Designing a nanobody against a LytTR domain protein

The target is a LytTR family transcriptional regulator DNA-binding domain-containing protein from the Bacillus cereus group.

Target sequence: MNKLQIHLNGGEKYTISMSLEQLEGVITTDEGKLKNELVRIERYIINPTHISSILEKDSSSAKFLGV

Starting nanobody, numbered sequentially along its chain: EVQLVESGGGTVQPGGSLRLSCEVSGTGIIIKSMGWDRQAPGKQRELVATIYDNGIKVYADSVKGRFAISRDKDKNTVYLEMNNLKPEDTAVYYCDVFVYDLLLGRYIVSWGQGTQVTVSS

In silico complex, binder last:
């Protein structure tokens, strides 16, 4: 299960269902630069330049808590 | 102005398959992404699948592995291949598109009128 948490500069937090590789492909140009235009991600419409951080939420979190 | 024409809905038994199509037309638009939403009676509209202009495909968890989105760039047509259909897939399916409208100088989300998919025995 691939979940990402996106944090925006305004303090918004969105959880989306895609891999980090997929998100990178959606928010960057073919030259690898960050898009400065609106992108629709699920129900959200986001300018990638307003993303402050991305947190992966996958099975690794479960291993951290196991034992 | 953007026009969307959906087709391919119908009634099938559980485990069945359907293929939805949506042709997108308009002048002075740049298509950024295309996709499918659905809405079951009494429920909120949910995103099903999206295909981006670079070929990246993203699916809702509920349909991953069963549905496949694709597009024909020559016809600006998006498809949804739906396999192993379940009663919970019953909904009106809407084609959607995210475009930059060159004439208006702004981004627009547009939806079609919807096509009914019914999965029942």
């Amino acid at each position: 299960m691939n979940k990402l948490q996106i944090h925006l500069n305004g303090g918004e937090k969105y959880t989306i269902s895609m891999s980090l590789e997929q998100l990178e492909g959606v928010i960057t140009t073919d030259e690898g630069k960050l898009k400065n235009e609106l992108v629709r991600i699920e129900r959200y419409i986001i300018n990638p330049t307003h993303i402050s951080s991305i947190l992966e939420k996958d099975s690794s979190s479960a291993k951290f808590l196991g034992v | 102005e953007v026009q969307l024409v959906e087709s391919g809905g119908g009634t099938v038994q559980p485990g069945g398959s359907l293929r939805l199509s949506c042709e997108v037309s308009g002048t002075g638009i740049i298509i950024k992404s295309m996709g499918w939403d659905r809405q079951a009676p009494g429920k909120q509209r949910e995103l099903v699948a999206t295909i981006y202009d670079n070929g990246i495909k993203v699916y809702a968890d509920s349909v991953k592995g069963r549905f496949a989105i694709s597009r024909d760039k020559d016809k600006n047509t998006v498809y949804l291949e739906m396999n192993n259909l379940k009663p919970e897939d019953t909904a009106v399916y809407y084609c959607d598109v995210f475009v930059y409208d060159l004439l208006l100088g702004r981004y627009i989300v547009s939806w079609g009128q919807g096509t009914q998919v019914t999965v029942s025995s």

All structures and binding changes here are computed predictions, and none has been checked by experiment.

Problem: The first round makes Y52P and I56V in CDR2 and Y107N in CDR3. Binder Tyr52 touches target Val26 and hydrogen-bonds to the target's Arg40 backbone; binder Ile56 meets target Gly25 and Val26, and binder Tyr107 target Leu38. What happens?

Solution: The variant ranks far worse and cannot be placed reliably. Proline may distort CDR2, though the swaps cannot be separated. The starting design remains the parent sequence, the best so far, on which the next round builds.

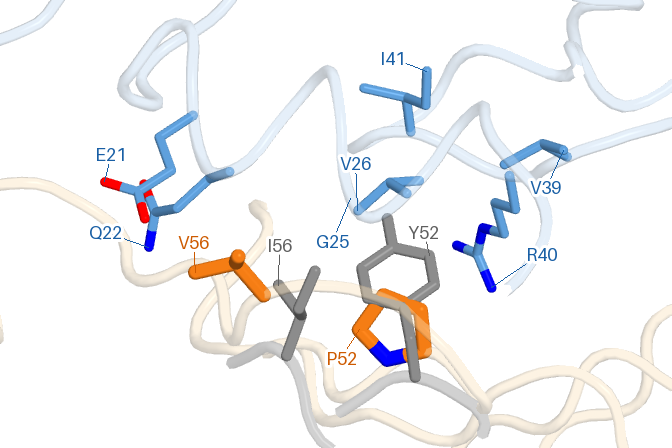
Y52P and I56V overlaid on the parent pose near target Val26 and Arg40, with old side chains gray, new ones orange and target residues blue. Only one of the repeated predictions is pictured each time, with dashes for its possible hydrogen bonds; a bond that most other predictions lack is treated as absent in the text.

Problem: Binder Ser33 in CDR1 grazes target Arg40. In CDR3, Asp96 forms a salt bridge with that arginine, and Phe98 lies against target Leu38, Val39, Arg40 and Ile45. What do S33Q, D96N and F98Y do?

Solution: They are predicted to improve binding and are carried forward. Binder Gln33 rests against target Arg40 and hydrogen-bonds to its backbone, while binder Tyr98 bonds to the target's Leu38 backbone. Binder positions 96 and 61 lose salt bridges, but binder Asp37 gains one with target Arg43, which also sits near the binder's like-charged Arg45. The gains plausibly outweigh the costs.

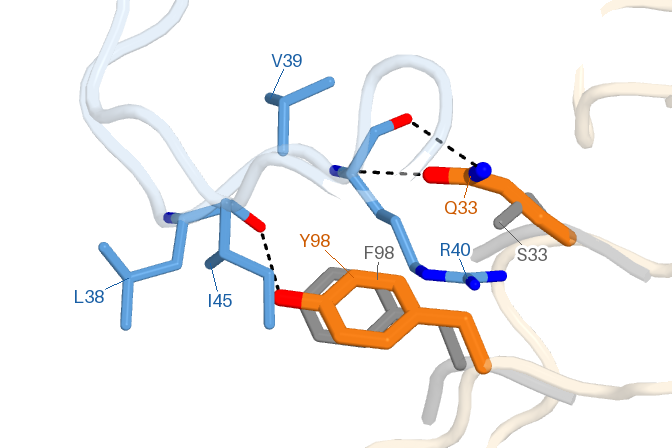
F98Y and S33Q beside target Leu38 and Arg40.

Problem: Next come N96D, Y98F, L103R and V109T, all in CDR3. Binder Asn96 grazes target Arg40, binder Val109 leans on it, binder Tyr98 bonds to target Leu38, and binder Leu103 has no lasting contact. Does the ranking move?

Solution: It stays about the same, and the parent sequence is kept. The salt bridge returns, the tyrosine's hydrogen bond goes, the threonine scarcely reaches target Arg40, and the new arginine finds no partner. These effects may cancel.

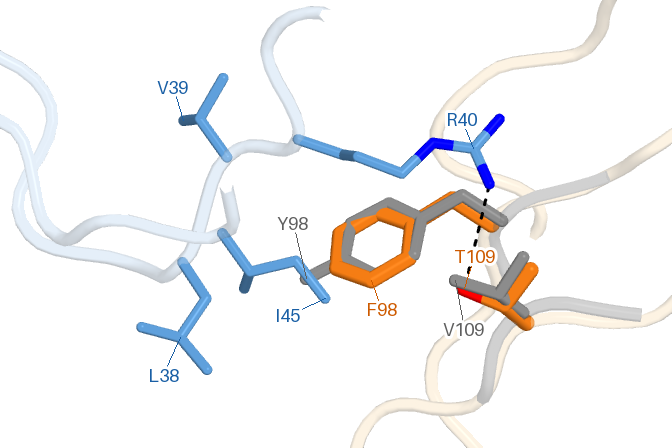
Y98F and V109T beside target Arg40 and Ile45.

Problem: What about Y52P, I56V, N96Q and Y107F? Binder Tyr52 and Ile56 share target Val26, binder Asn96 brushes target Arg40, and binder Tyr107 covers target Leu38.

Solution: This is a far poorer predicted binder, with no dependable placement. Proline is again a suspect, since it removes an aromatic ring and restricts the backbone.

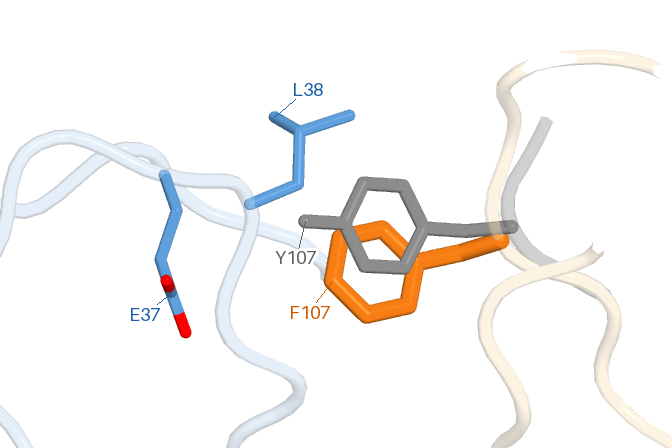
Y107F overlaid on the parent pose near target Glu37 and Leu38.

Problem: Y52W and K57I both change CDR2. Binder Tyr52 contacts target Val26 and Arg40, and the backbone of binder Lys57 hydrogen-bonds to target Gln22. What do you expect?

Solution: The variant is predicted to bind far more tightly and becomes the parent sequence. Tryptophan keeps the old contacts and adds target Met18 and Ile41, isoleucine retains the backbone bond, and binder Gln33 bonds further to target Arg40. The larger ring probably covers this hydrophobic patch better, although neither swap is tested alone.

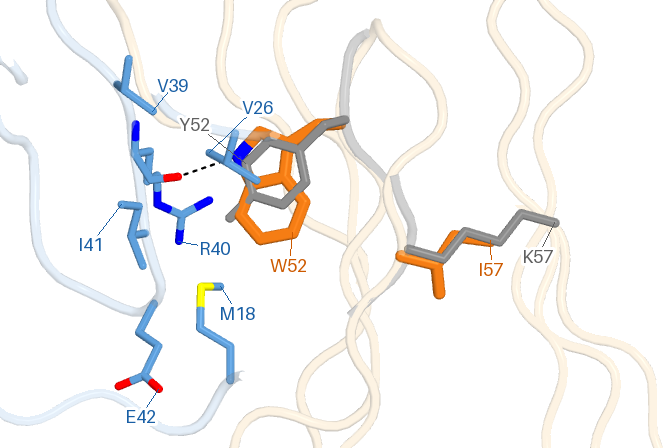
Y52W and K57I with target Met18, Val26 and Ile41.

Problem: Binder Gln33 hydrogen-bonds to target Arg40, and binder Val109 presses against it. How do Q33N and V109P fare?

Solution: They are predicted to weaken binding greatly, leaving the pose uncertain. The shorter amide may reach less well, and proline may disturb CDR3.

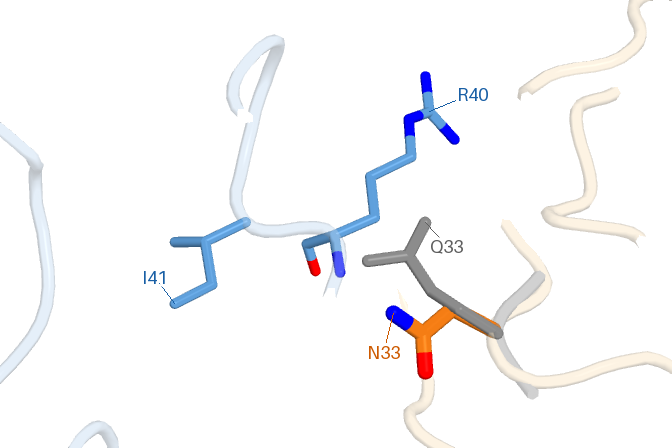
Q33N overlaid on the parent pose near target Arg40 and Ile41.

Problem: Lys32 in CDR1 forms a salt bridge with target Glu37, and Asn54 in CDR2 bonds to the target's Gly25 backbone. What follows from K32R and N54H?

Solution: The pair ranks far worse. Histidine keeps the hydrogen bond, but arginine loses the salt bridge, suggesting that side-chain shape matters here as well as charge.

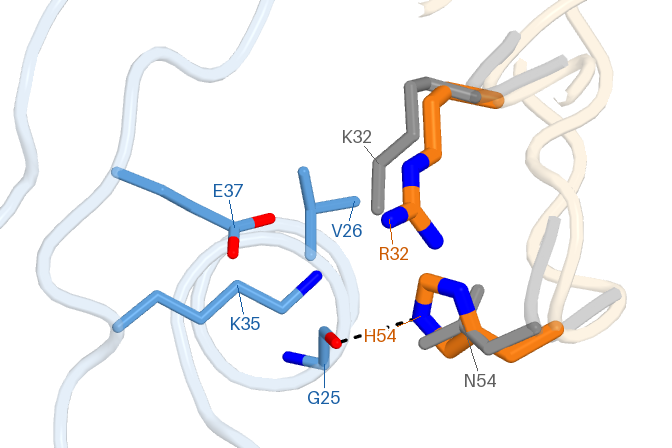
N54H and K32R beside target Gly25 and Glu37.

Problem: Binder Ile57, its CDR2 neighbor Val58, and Tyr107 meet target Gln22, Met18 and Leu38, respectively. Where do I57T, V58F and Y107I lead?

Solution: They give a much poorer predicted binder whose contacts cannot be trusted. Phenylalanine might crowd target Met18, and losing the tyrosine ring may also cost something.

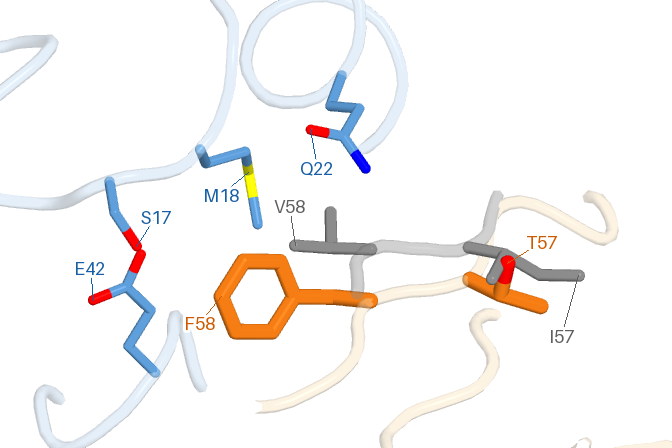
V58F and I57T beside target Met18 and Gln22.

Problem: This round makes W52Y, V97L and Y107G. Binder Trp52 covers the target's Met18 patch, Val97 in CDR3 skims target Arg40, and binder Tyr107 touches target Leu38. Which way does it go?

Solution: The variant is predicted to bind far more weakly, with no convincing pose. Earlier parents dock with Tyr52, so the CDR3 swaps probably contribute.

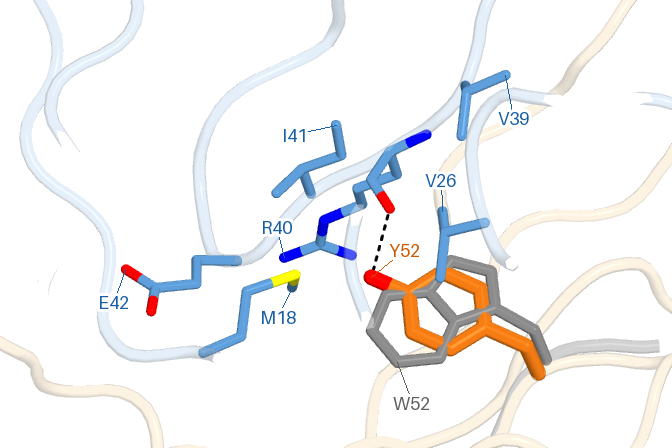
W52Y beside target Met18, Val26 and Ile41.

Problem: In the parent sequence, Gln33 and Asn96 now both hydrogen-bond to target Arg40, and binder Tyr98 to target Leu38. What is the effect of Q33N, N96D and Y98F?

Solution: They are predicted to impair binding. Binder Asn33 keeps only the backbone bond, and binder Asp96 restores its salt bridge. The bond to target Leu38 passes from binder position 98 to Tyr107. Since N96D and Y98F were part of an earlier neutral round, shortening the glutamine is the likeliest cause.

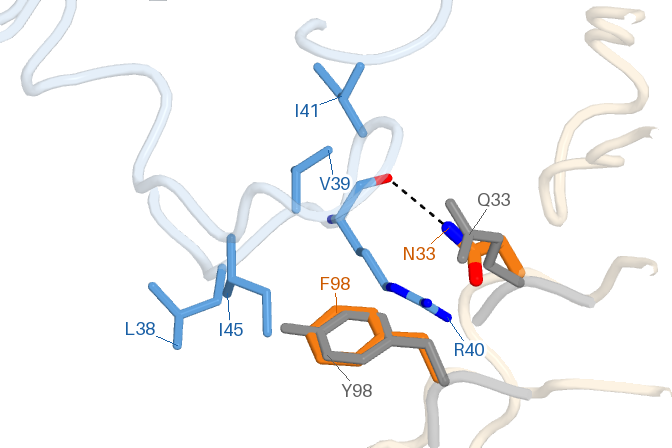
Y98F and Q33N beside target Leu38 and Arg40.

Problem: Binder Lys32 pairs with target Glu37, binder Val97 skims target Arg40, and binder Tyr98 and Tyr107 share target Leu38. How do K32R, V97N, Y98P and Y107R compare?

Solution: They rank far worse, and no reliable complex emerges. Removing both rings probably uncovers the target's leucine, and arginine may again forfeit the lysine's salt bridge.

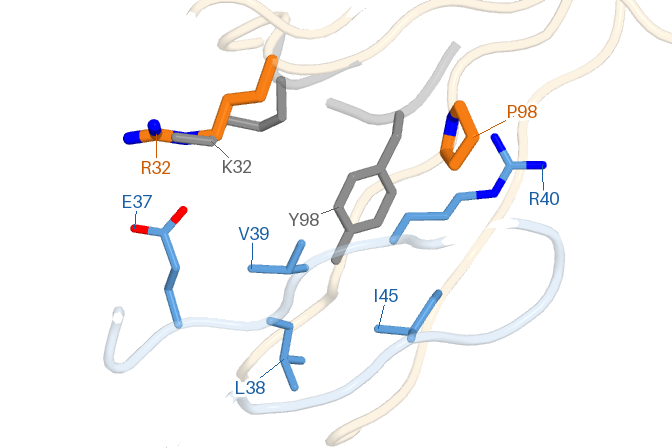
Y98P and K32R overlaid on the parent pose near target Glu37 and Leu38.

Problem: Binder Trp52 lies over target Met18, Val26 and Ile41, while binder Tyr98 and Tyr107 meet target Leu38. What comes of W52N, Y98A and Y107D?

Solution: Binding is predicted to weaken sharply, and the placement is unresolved. Small or polar side chains presumably cannot replace aromatic rings on these hydrophobic surfaces.

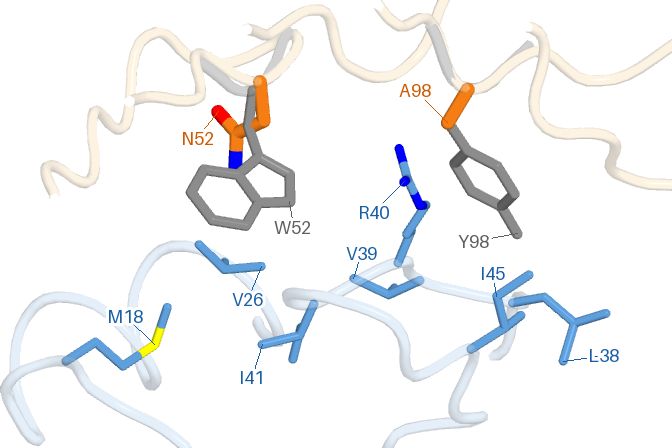
W52N and Y98A overlaid on the parent pose near target Met18, Val26 and Leu38.

Problem: Consider N54T, I56V, V99I and L102R. Binder Asn54 bonds to target Gly25, binder Ile56 touches target Gly25 and Val26, and CDR3's Val99 and Leu102 make no persistent contact. What changes?

Solution: This is a better predicted binder and the new parent sequence. Threonine keeps the bond, valine adds target Gln22, and the CDR3 pair still finds no partner. Binder Asp53 gains a salt bridge with target Lys35, while binder Trp52 loses target Ile41. CDR2 may sit better against the target helix, but no single swap can take the credit.

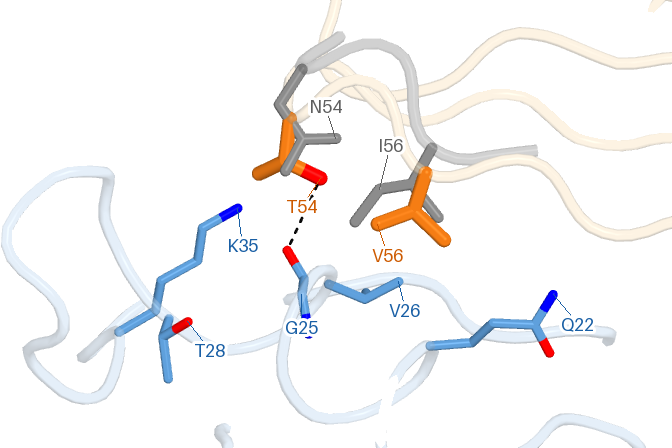
I56V and N54T beside target Gln22, Gly25 and Val26.

Problem: With binder Asp53 paired to target Lys35 and binder Tyr98 bonded to target Leu38, what do D53E and Y98F bring?

Solution: Predicted binding is essentially unchanged, so the parent sequence stays. Glutamate keeps the bridge but approaches the target's like-charged Glu37. Binder Tyr107 takes over the bond to target Leu38, perhaps compensating for the missing hydroxyl. Binder Trp52 regains target Ile41, and binder Asp61 leaves target Met1.

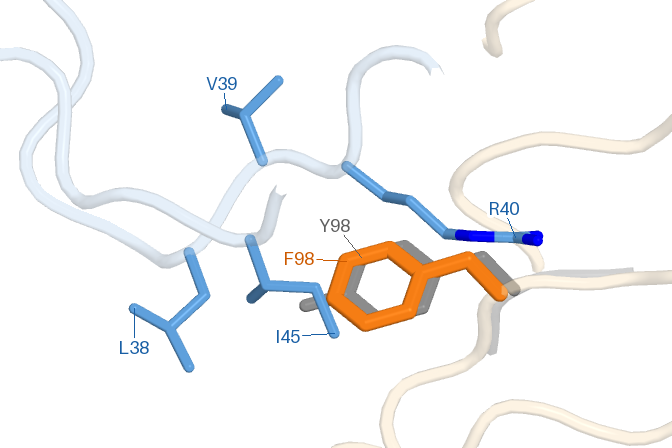
Y98F beside target Leu38, Val39 and Ile45.

Problem: Binder Gln33 holds target Arg40, binder Trp52 and Val56 share target Val26, and binder Tyr98 bonds to target Leu38. How do Q33S, W52Y, V56I and Y98F, all returns to starting residues, rank?

Solution: They rank far worse. Serine lets go of target Arg40, tyrosine misses target Met18, isoleucine retains only target Gly25, and binder positions 54 and 98 lose their hydrogen bonds. The losses probably add up.

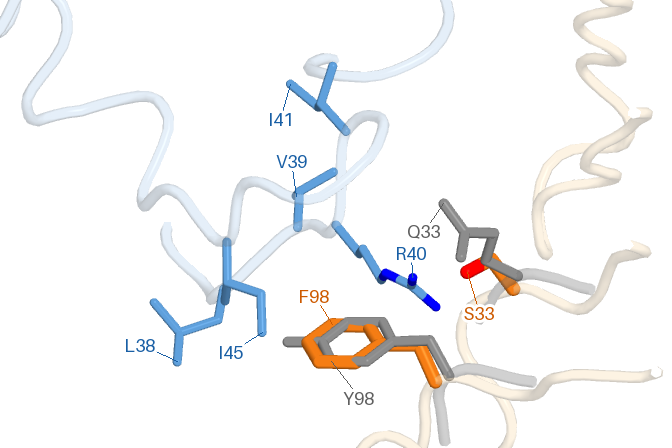
Y98F and Q33S beside target Leu38 and Arg40.

Problem: Binder Gln33 and Val109 both lie against target Arg40. What would you predict for Q33A and V109I?

Solution: They are predicted to impair binding severely, with no trustworthy pose to explain why. Alanine cannot make glutamine's side-chain hydrogen bonds, and isoleucine might crowd the arginine.

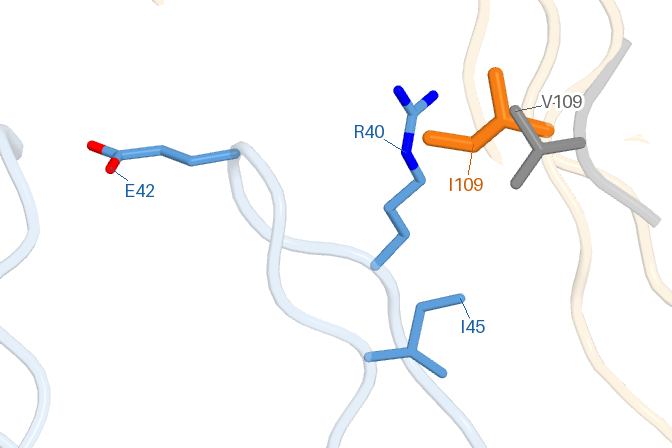
V109I overlaid on the parent pose near target Arg40, Glu42 and Ile45.

The best design comes from round thirteen and carries S33Q, Y52W, N54T, I56V, K57I, D96N, F98Y, V99I and L102R. It ranks far better than the start, and its predicted interface is moderately confident.

Final sequence: EVQLVESGGGTVQPGGSLRLSCEVSGTGIIIKQMGWDRQAPGKQRELVATIWDTGVIVYADSVKGRFAISRDKDKNTVYLEMNNLKPEDTAVYYCNVYIYDRLLGRYIVSWGQGTQVTVSS

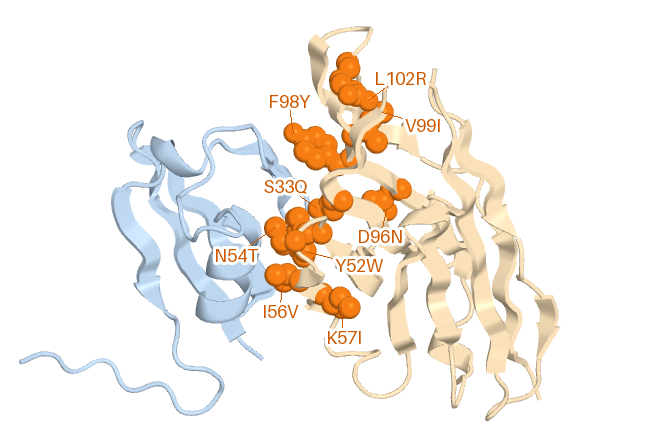
The whole final complex, with the target pale blue, the binder pale orange and side chains that differ from the start as orange spheres.

What, then, does this target want? The predictions favor surrounding target Arg40 with the binder's long, polar Gln33, an asparagine or aspartate at 96, an aromatic ring at 98, and Val109. They favor binder Trp52 and Val58 against the target's Met18 patch, compact binder Thr54 and Val56 along the target helix, and binder Tyr107 over target Leu38. Binder Lys32, Asp37 and Asp53 supply opposite charges for target Glu37, Arg43 and Lys35, respectively.

The predictions argue against prolines at binder contact positions, shortening Gln33, removing the rings at 52, 98 or 107, and assuming that arginine can replace Lys32. Because every round combines swaps, each of these preferences remains an inference.